# Fitting a helical minibinder to a CDI immunity protein

The site on this CDI immunity protein domain-containing protein from Bacillaceae posed a mixed chemical problem. Aromatic and aliphatic side chains lay beside acidic loops and a helical arginine, so a partner had to cover a greasy surface while accommodating charges of both signs. The binder was an 83-residue miniprotein. All structures and binding outcomes here were computed rather than measured.

Target sequence: MQNRQDDYQLIIDGFKKSGRTKSFVTAVLARFAVDYDFLKILNGFYNENVLRRDTIGVIYSDEYDEYDEGYFGEDRVLFYFGVDEDWYDILTYDELCEYLQVVCEIYADIHEDKAKEVYEYMDKIKKKYGVM

Starting binder: GMTFSEILRRIFRRVIEEVLERAAAEGVELDRDKLAALVTEIVFYNPGDVAERLRELAEEEGFEEGERFLERLALRVLEEQAQ

Predicted complex (target, then binder):
Amino acid sequence: MQNRQDDYQLIIDGFKKSGRTKSFVTAVLARFAVDYDFLKILNGFYNENVLRRDTIGVIYSDEYDEYDEGYFGEDRVLFYFGVDEDWYDILTYDELCEYLQVVCEIYADIHEDKAKEVYEYMDKIKKKYGVM
Amino acid sequence: GMTFSEILRRIFRRVIEEVLERAAAEGVELDRDKLAALVTEIVFYNPGDVAERLRELAEEEGFEEGERFLERLALRVLEEQAQ
Repeated sequence: MQNRQDDYQLIIDGFKKSGRTKSFVTAVLARFAVDYDFLKILNGFYNENVLRRDTIGVIYSDEYDEYDEGYFGEDRVLFYFGVDEDWYDILTYDELCEYLQVVCEIYADIHEDKAKEVYEYMDKIKKKYGVM
Repeated sequence: GMTFSEILRRIFRRVIEEVLERAAAEGVELDRDKLAALVTEIVFYNPGDVAERLRELAEEEGFEEGERFLERLALRVLEEQAQ
């Protein structure tokens, strides 16, 4: 039985290997994959309503008015991780799909019984944003 | 006093600065964001309840004791990852 910390590190290593360097994105996604219900998380990405907690979360820019001080640009997704308001990374939808591809592939390899559903969500999210 | 989050934020910022300075003095350039994510993982995703330990050290022994404790953990993890 593979423990969660080993899975976490496997996913982080996968991001490094793929050249994905936005550290708050990779940390959030690896935690989502090992500590949370990842299928629910993927459903949240499809619906643009993803888990938020005090120290970990995802925010879509379309929930902000462009006049808000916290607005971070059109068609953007913010990932935060930690206790400092400056600890975040922002992705375009193309980048979101690139990062999700990496974690989804590794997760599906670890959890073969869920692989079909994982890839179905990944395809739906890519189609939603016109990414192939 | 300070809230739990404020205590942790102060300790995190100081530890990150100290680790970056130590690495630079040894000719090693560490990515600040990667280090921040690592510190967050150590504190909130470690089975040893590191967040509560840090709060206790800061309140009972002072911020420097909390900083030393977290710095030692961070350096150990960084060394293990380099292998």

In the starting model, binder helix 1 lay along target V83, D84 and W87, while helix 2 crossed target F24 and F81 and reached R31. This design served as the current lead until a mutant outranked it, and each mutation was made on the lead of the moment.

## E41V

With E41V, predicted binding suffered badly. Binder E41, on helix 2, had formed a salt bridge with target R31, hydrogen-bonded to target Q5 and rested against target Y8. Valine could supply neither polar interaction, and the mutant could not be placed reliably on the target.

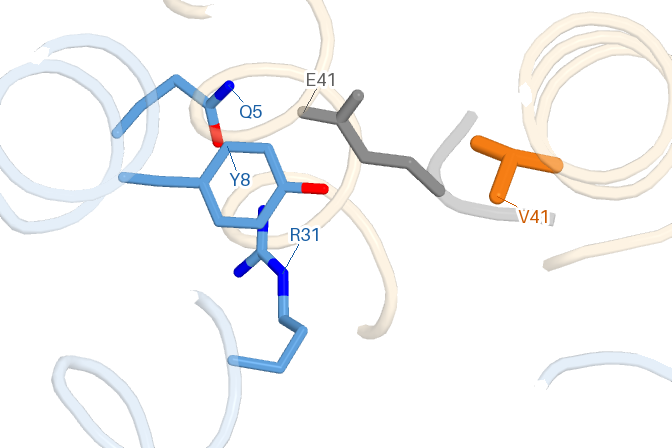
E41V laid onto the earlier design's pose beside target Q5, Y8 and R31, with the old side chain gray, the new one orange and target residues blue. In every panel, a dashed line is a polar contact in that particular model; the text follows the consensus of the predictions, so the two can differ.

## F12K

For F12K, the computed verdict was strongly unfavorable. Binder F12, on helix 1, had leaned on target V83 and W87. The lysine mutant had no trustworthy pose, so I could only infer that a charge was unwelcome against that nonpolar pair.

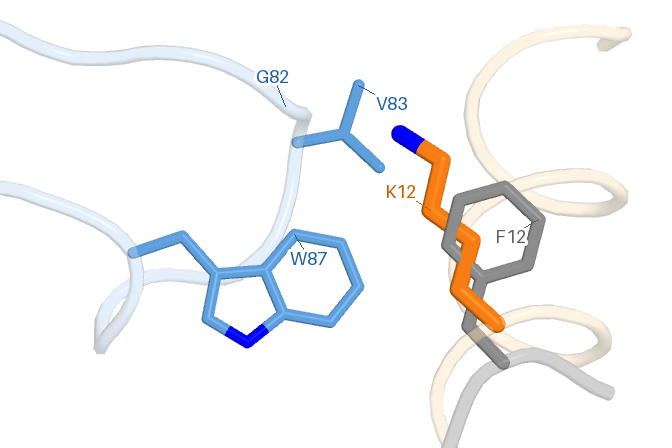
F12K with target G82, V83 and W87.

## E41W

In simulations of the complex, E41W was predicted to bind less favorably than the current lead. Tryptophan offered plenty of surface but no carboxylate for target R31, a plausible cost, although the mutant's placement was too uncertain to assign new contacts.

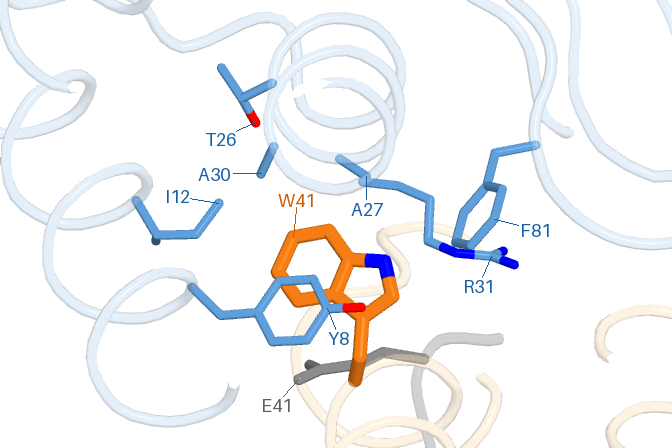
E41W among target residues including Y8, R31 and F81.

## D33K

Predicted binding was essentially unaffected by D33K, which was not kept. Binder D33, on helix 2, touched target F24 and sat near the like charge of target D89. Lysine preserved the first contact and turned the second into a salt bridge, yet the better pairing brought no evident gain.

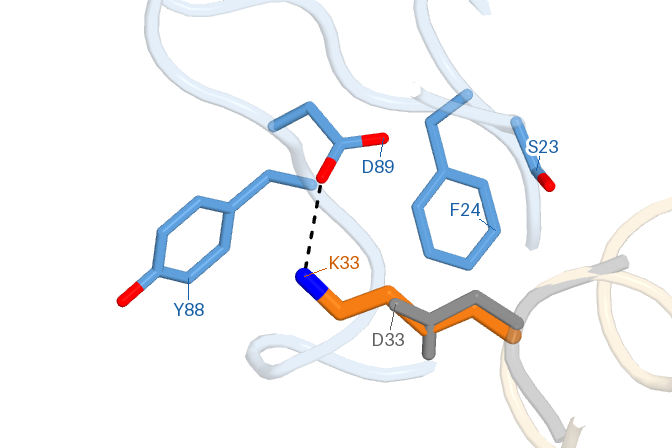
D33K with target S23, F24, Y88 and D89.

## E41I

Looking at E41I, the predicted verdict was heavily unfavorable. Like valine, isoleucine put a branched hydrocarbon where glutamate had engaged target Q5 and R31. No dependable pose emerged, again suggesting that hydrophobic bulk was a poor substitute for the acid.

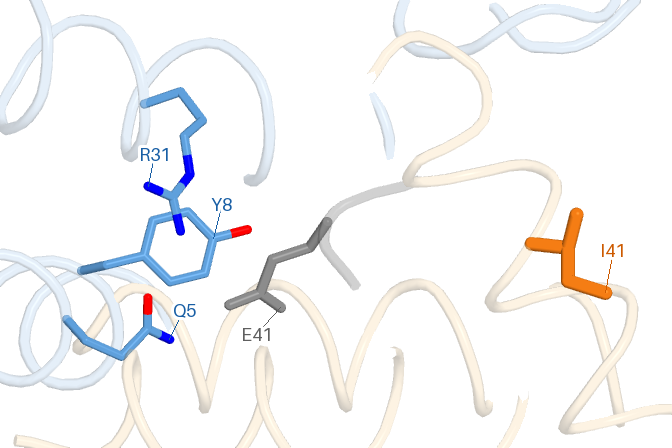
E41I laid onto the earlier design's pose, with target Q5, Y8 and R31.

## S5R

The S5R mutant was modelled to bind far more favorably and became the current lead. Binder S5, early in helix 1, had made no persistent contact. Arginine formed a salt bridge with target D54, hydrogen-bonded to the backbones of target D54 and V83, and lay against that valine. Its reach and positive charge both seemed suited to these acidic loops.

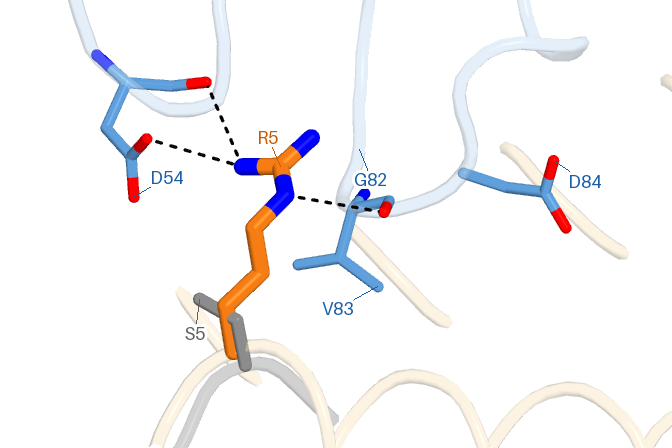
S5R with target D54, G82, V83 and D84.

## D31I

With D31I, computed binding fell sharply below that of the S5R lead. Binder D31, in the loop before helix 2, only grazed target S23, and isoleucine found no lasting partner. The contacts did not explain so large a loss.

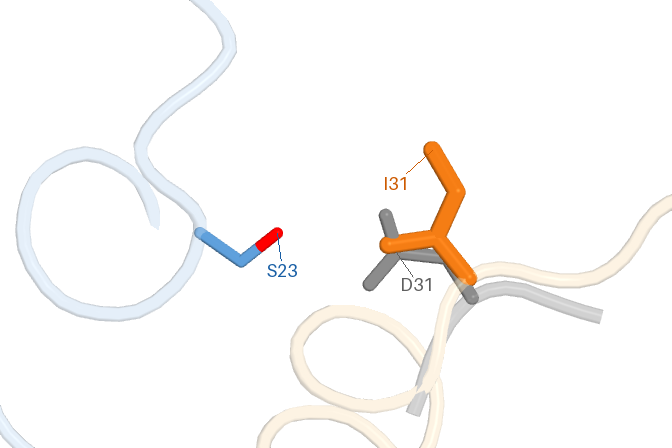
D31I beside target S23.

## T40N

The prediction for T40N was strongly unfavorable. Binder T40, on helix 2, had nestled against target F81 and G82, whereas the mutant could not be positioned with confidence. Asparagine's more polar amide probably fitted that surface less well than threonine's compact branch.

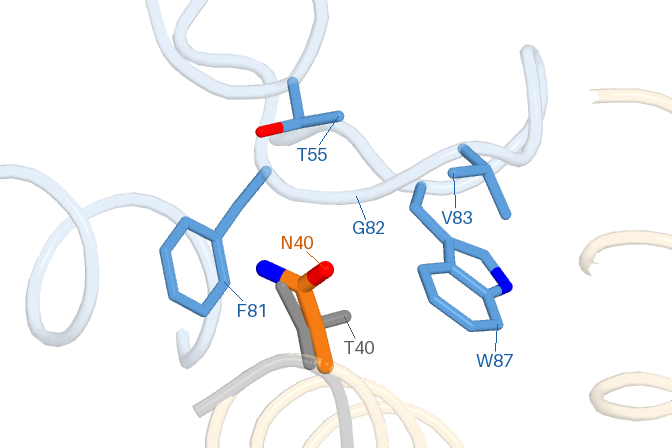
T40N with target T55, F81, G82, V83 and W87.

## Y45Q

The Y45Q mutant was computed to bind far less favorably than the current lead. Binder Y45, in the loop after helix 2, lay against target R31 and F81 and hydrogen-bonded to target T55. Glutamine still touched the first two but lost the hydrogen bond, while binder E41 traded its bond to target Q5 for contact with F81. A flexible amide apparently could not replace the broad phenol ring.

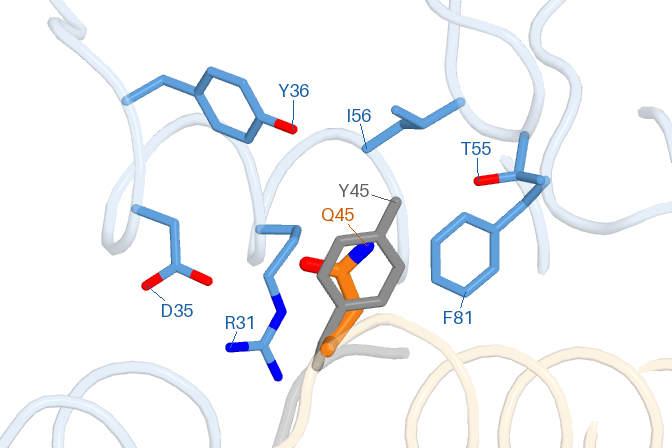
Y45Q among target residues including R31, T55 and F81.

## E41F

As for E41F, predicted binding suffered greatly. The ring settled against target R31, but the salt bridge was gone, along with the contacts to target Q5 and Y8. Merely touching the arginine seemed insufficient.

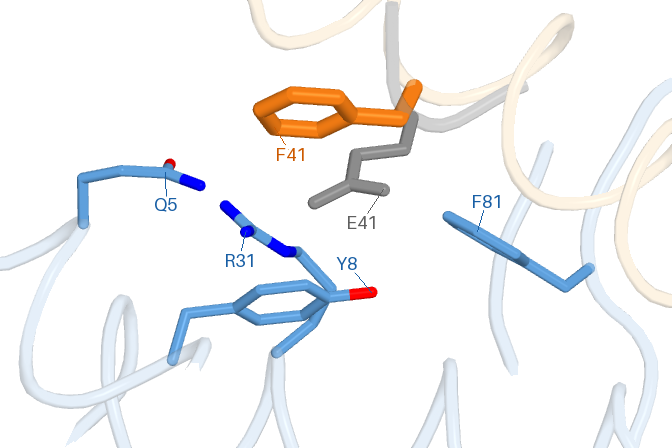
E41F with target Q5, Y8, R31 and F81.

## K34D

For K34D, the computed verdict was favorable, and it joined S5R in the current lead. Binder K34, on helix 2, had stood near target K16. Aspartate removed that like-charge pairing and made hydrogen bonds with target S23, one involving backbone; either change could have helped. Other contacts shifted too: binder L8, V39 and Q81 picked up target V83, W87 and Q9, respectively, while binder R5, A37 and E41 each gave up an interaction.

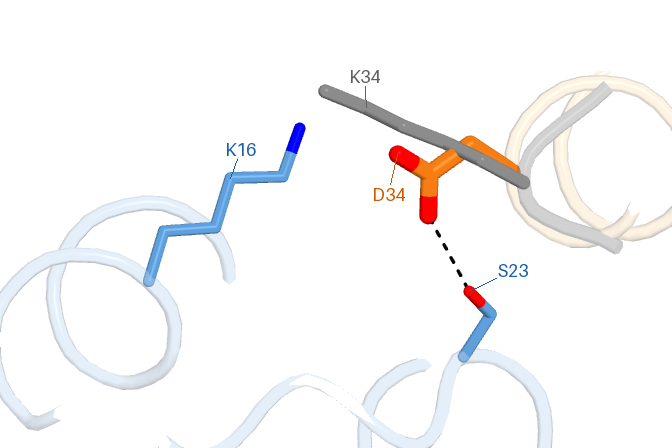
K34D with target K16 and S23.

## T40S

In simulations, T40S was predicted to bind far less favorably than the current lead. Serine retained target F81 but lost G82, and the links from binder R13 to target D86 and binder V39 to target W87 disappeared. Since the hydroxyl remained, threonine's methyl group appeared important to the fit.

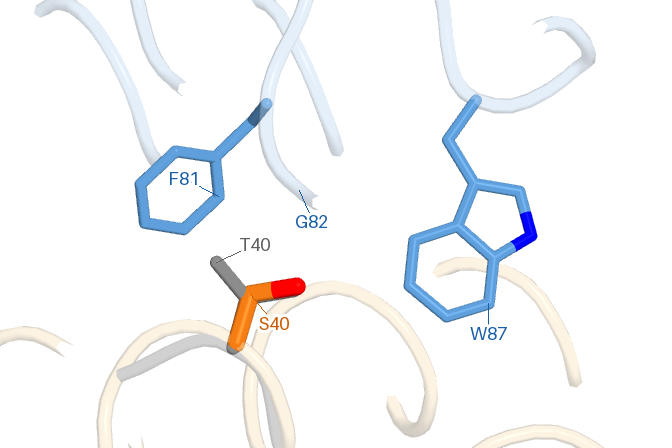
T40S with target F81, G82 and W87.

## Y45L

Predicted binding dropped steeply with Y45L. In this lead, tyrosine touched target R31, I56 and F81 and hydrogen-bonded to target T55; leucine reached only R31. Hydrophobicity alone seemed unable to make up for the ring's span and hydroxyl.

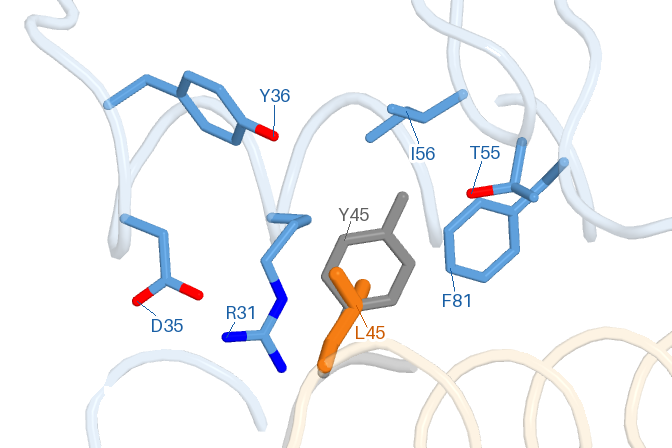
Y45L among target residues including R31, T55, I56 and F81.

## A36M

Looking at A36M, the modelled verdict was very unfavorable. Both side chains met target F24 and W87 from helix 2, but with methionine, binder L8, R13 and V39 each lost a contact. I suspected that the extra bulk kept the helices from seating closely.

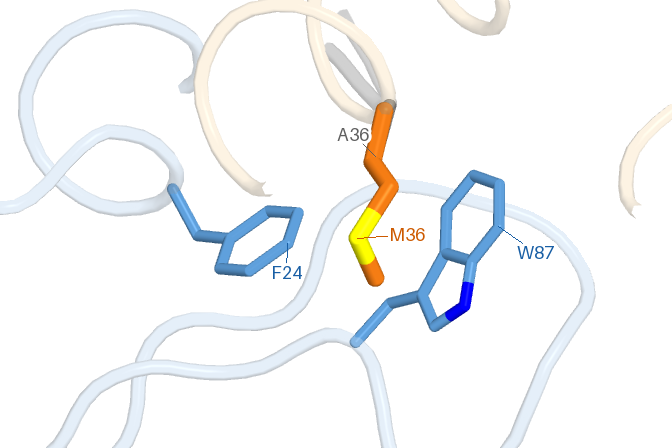
A36M with target F24 and W87.

## R5S

The R5S reversion was predicted to bind far less favorably than the current lead. Serine held nothing steadily, where arginine had paired with target D54 and bonded to the backbones of target G82 and V83. Binder R13 also lost target D86. The arginine thus appeared to remain important alongside K34D.

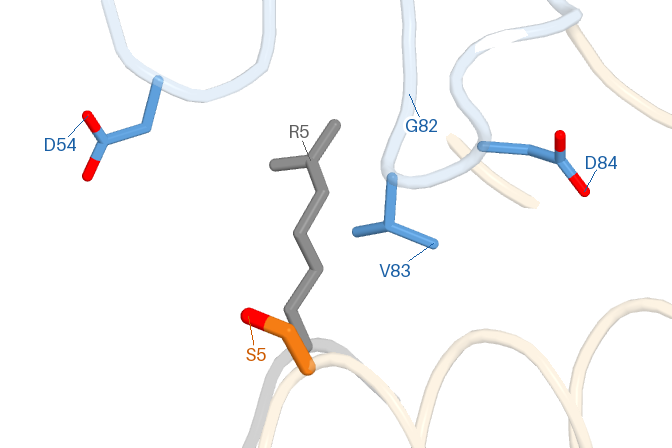
R5S with target D54, G82, V83 and D84.

## D33T

With D33T, computed binding suffered severely. Threonine kept the contact with target F24, removed the like charge near target D89 and added a hydrogen bond to target S23. These seemingly helpful changes left the result unexplained.

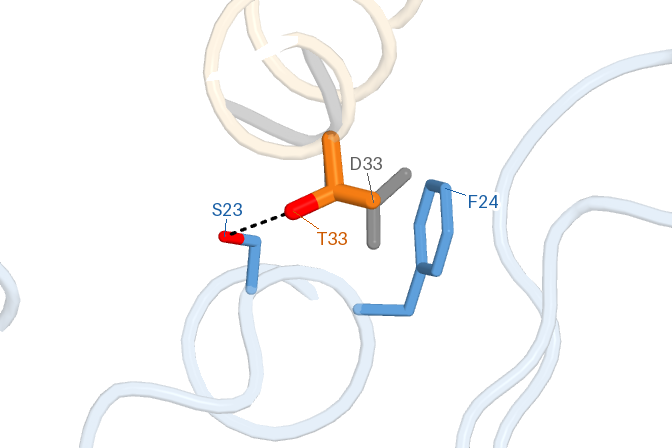
D33T with target S23 and F24.

## T40F

The predicted verdict on T40F was strongly unfavorable. Phenylalanine retained target F81 and G82 and extended to T55, V83 and W87, but binder F44, L8 and V39 lost their respective contacts with those same residues. Although binder E41 regained target Q5, the ring seemed to win its surface at its neighbors' expense.

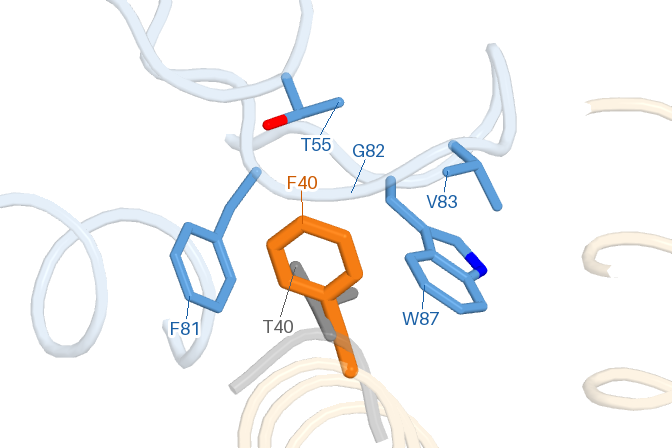
T40F with target T55, F81, G82, V83 and W87.

## F12A

The F12A mutant was predicted to bind more favorably than the current lead and took its place. Alanine only brushed target W87, where phenylalanine had covered both it and V83. However, binder R5 recovered its backbone bond to target D54, binder R9 gained target V83, and binder A37 regained target F24, while binder R13, V39 and Q81 each lost a contact. A small neutral residue may have let the helices resettle without the charge that lysine had introduced.

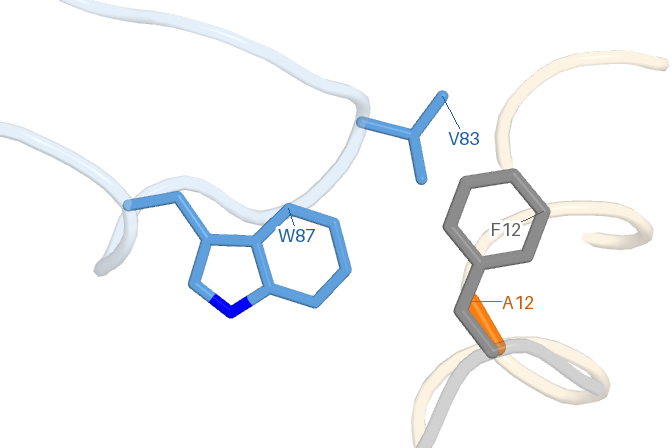
F12A with target V83 and W87.

## R9W

With R9W, predicted binding suffered. Binder R9, on helix 1, lay against target V83 and D84 and formed a salt bridge with target E85. Tryptophan kept the packing and hydrogen-bonded to D84, but the E85 bridge vanished, as did binder R13's bridge to D84 and binder L8's contact with V83. Weaker charge pairing probably outweighed a restored bond from binder Y45 to target T55.

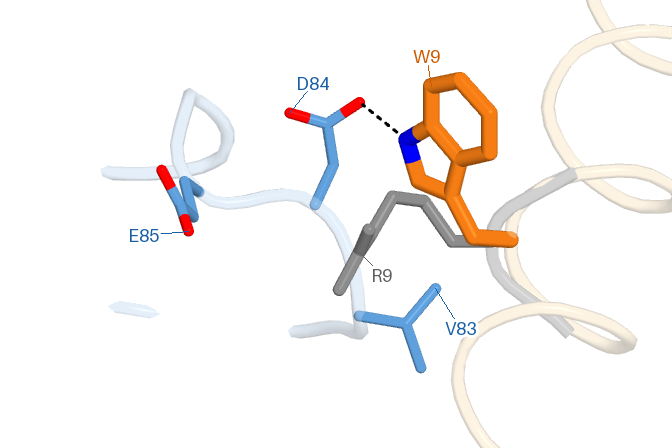
R9W with target V83, D84 and E85.

## The resulting design

The highest-ranked design carried S5R+F12A+K34D. It had a confidently modelled interface and was predicted to bind far better than the start.

Final binder: GMTFREILRRIARRVIEEVLERAAAEGVELDRDDLAALVTEIVFYNPGDVAERLRELAEEEGFEEGERFLERLALRVLEEQAQ

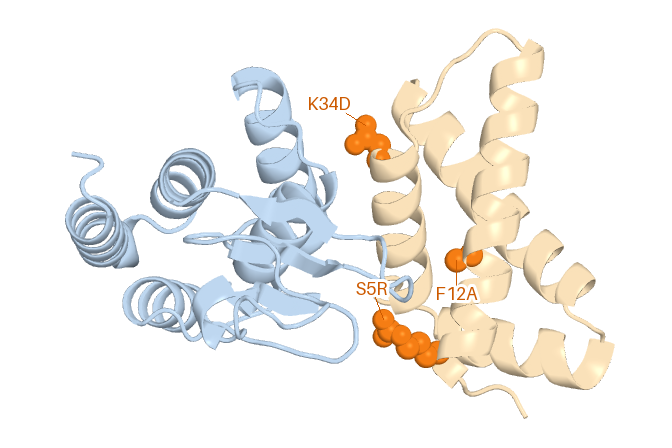
The whole final complex, with the target pale blue, the binder pale orange and the side chains changed by S5R+F12A+K34D as orange spheres.

## What this target wanted from a binder

On binder helix 1, the predictions favored arginines facing the acidic loops: R5 toward target D54, and R9 and R13 toward target D84 and E85. Binder L8 and I16 supplied nonpolar contact with target V83 and W87, though neither was varied. At binder position 12, alanine ranked above phenylalanine, and lysine fared badly.

On helix 2 and the following loop, the predictions favored close fit over added bulk: a small binder A36 against target F24 and W87, binder T40 against target F81 and G82, and binder Y45 across target R31 and F81. They also favored acids at binder 41, paired with target R31, and at binder 34, beside target S23. Binder position 33 accepted aspartate or lysine but not threonine.

The changes to avoid, by these predictions, were hydrophobic replacements for binder E41 or D31, a larger residue at 36, a reshaped side chain at 40, and loss of the tyrosine at 45 or the arginines at 5 and 9.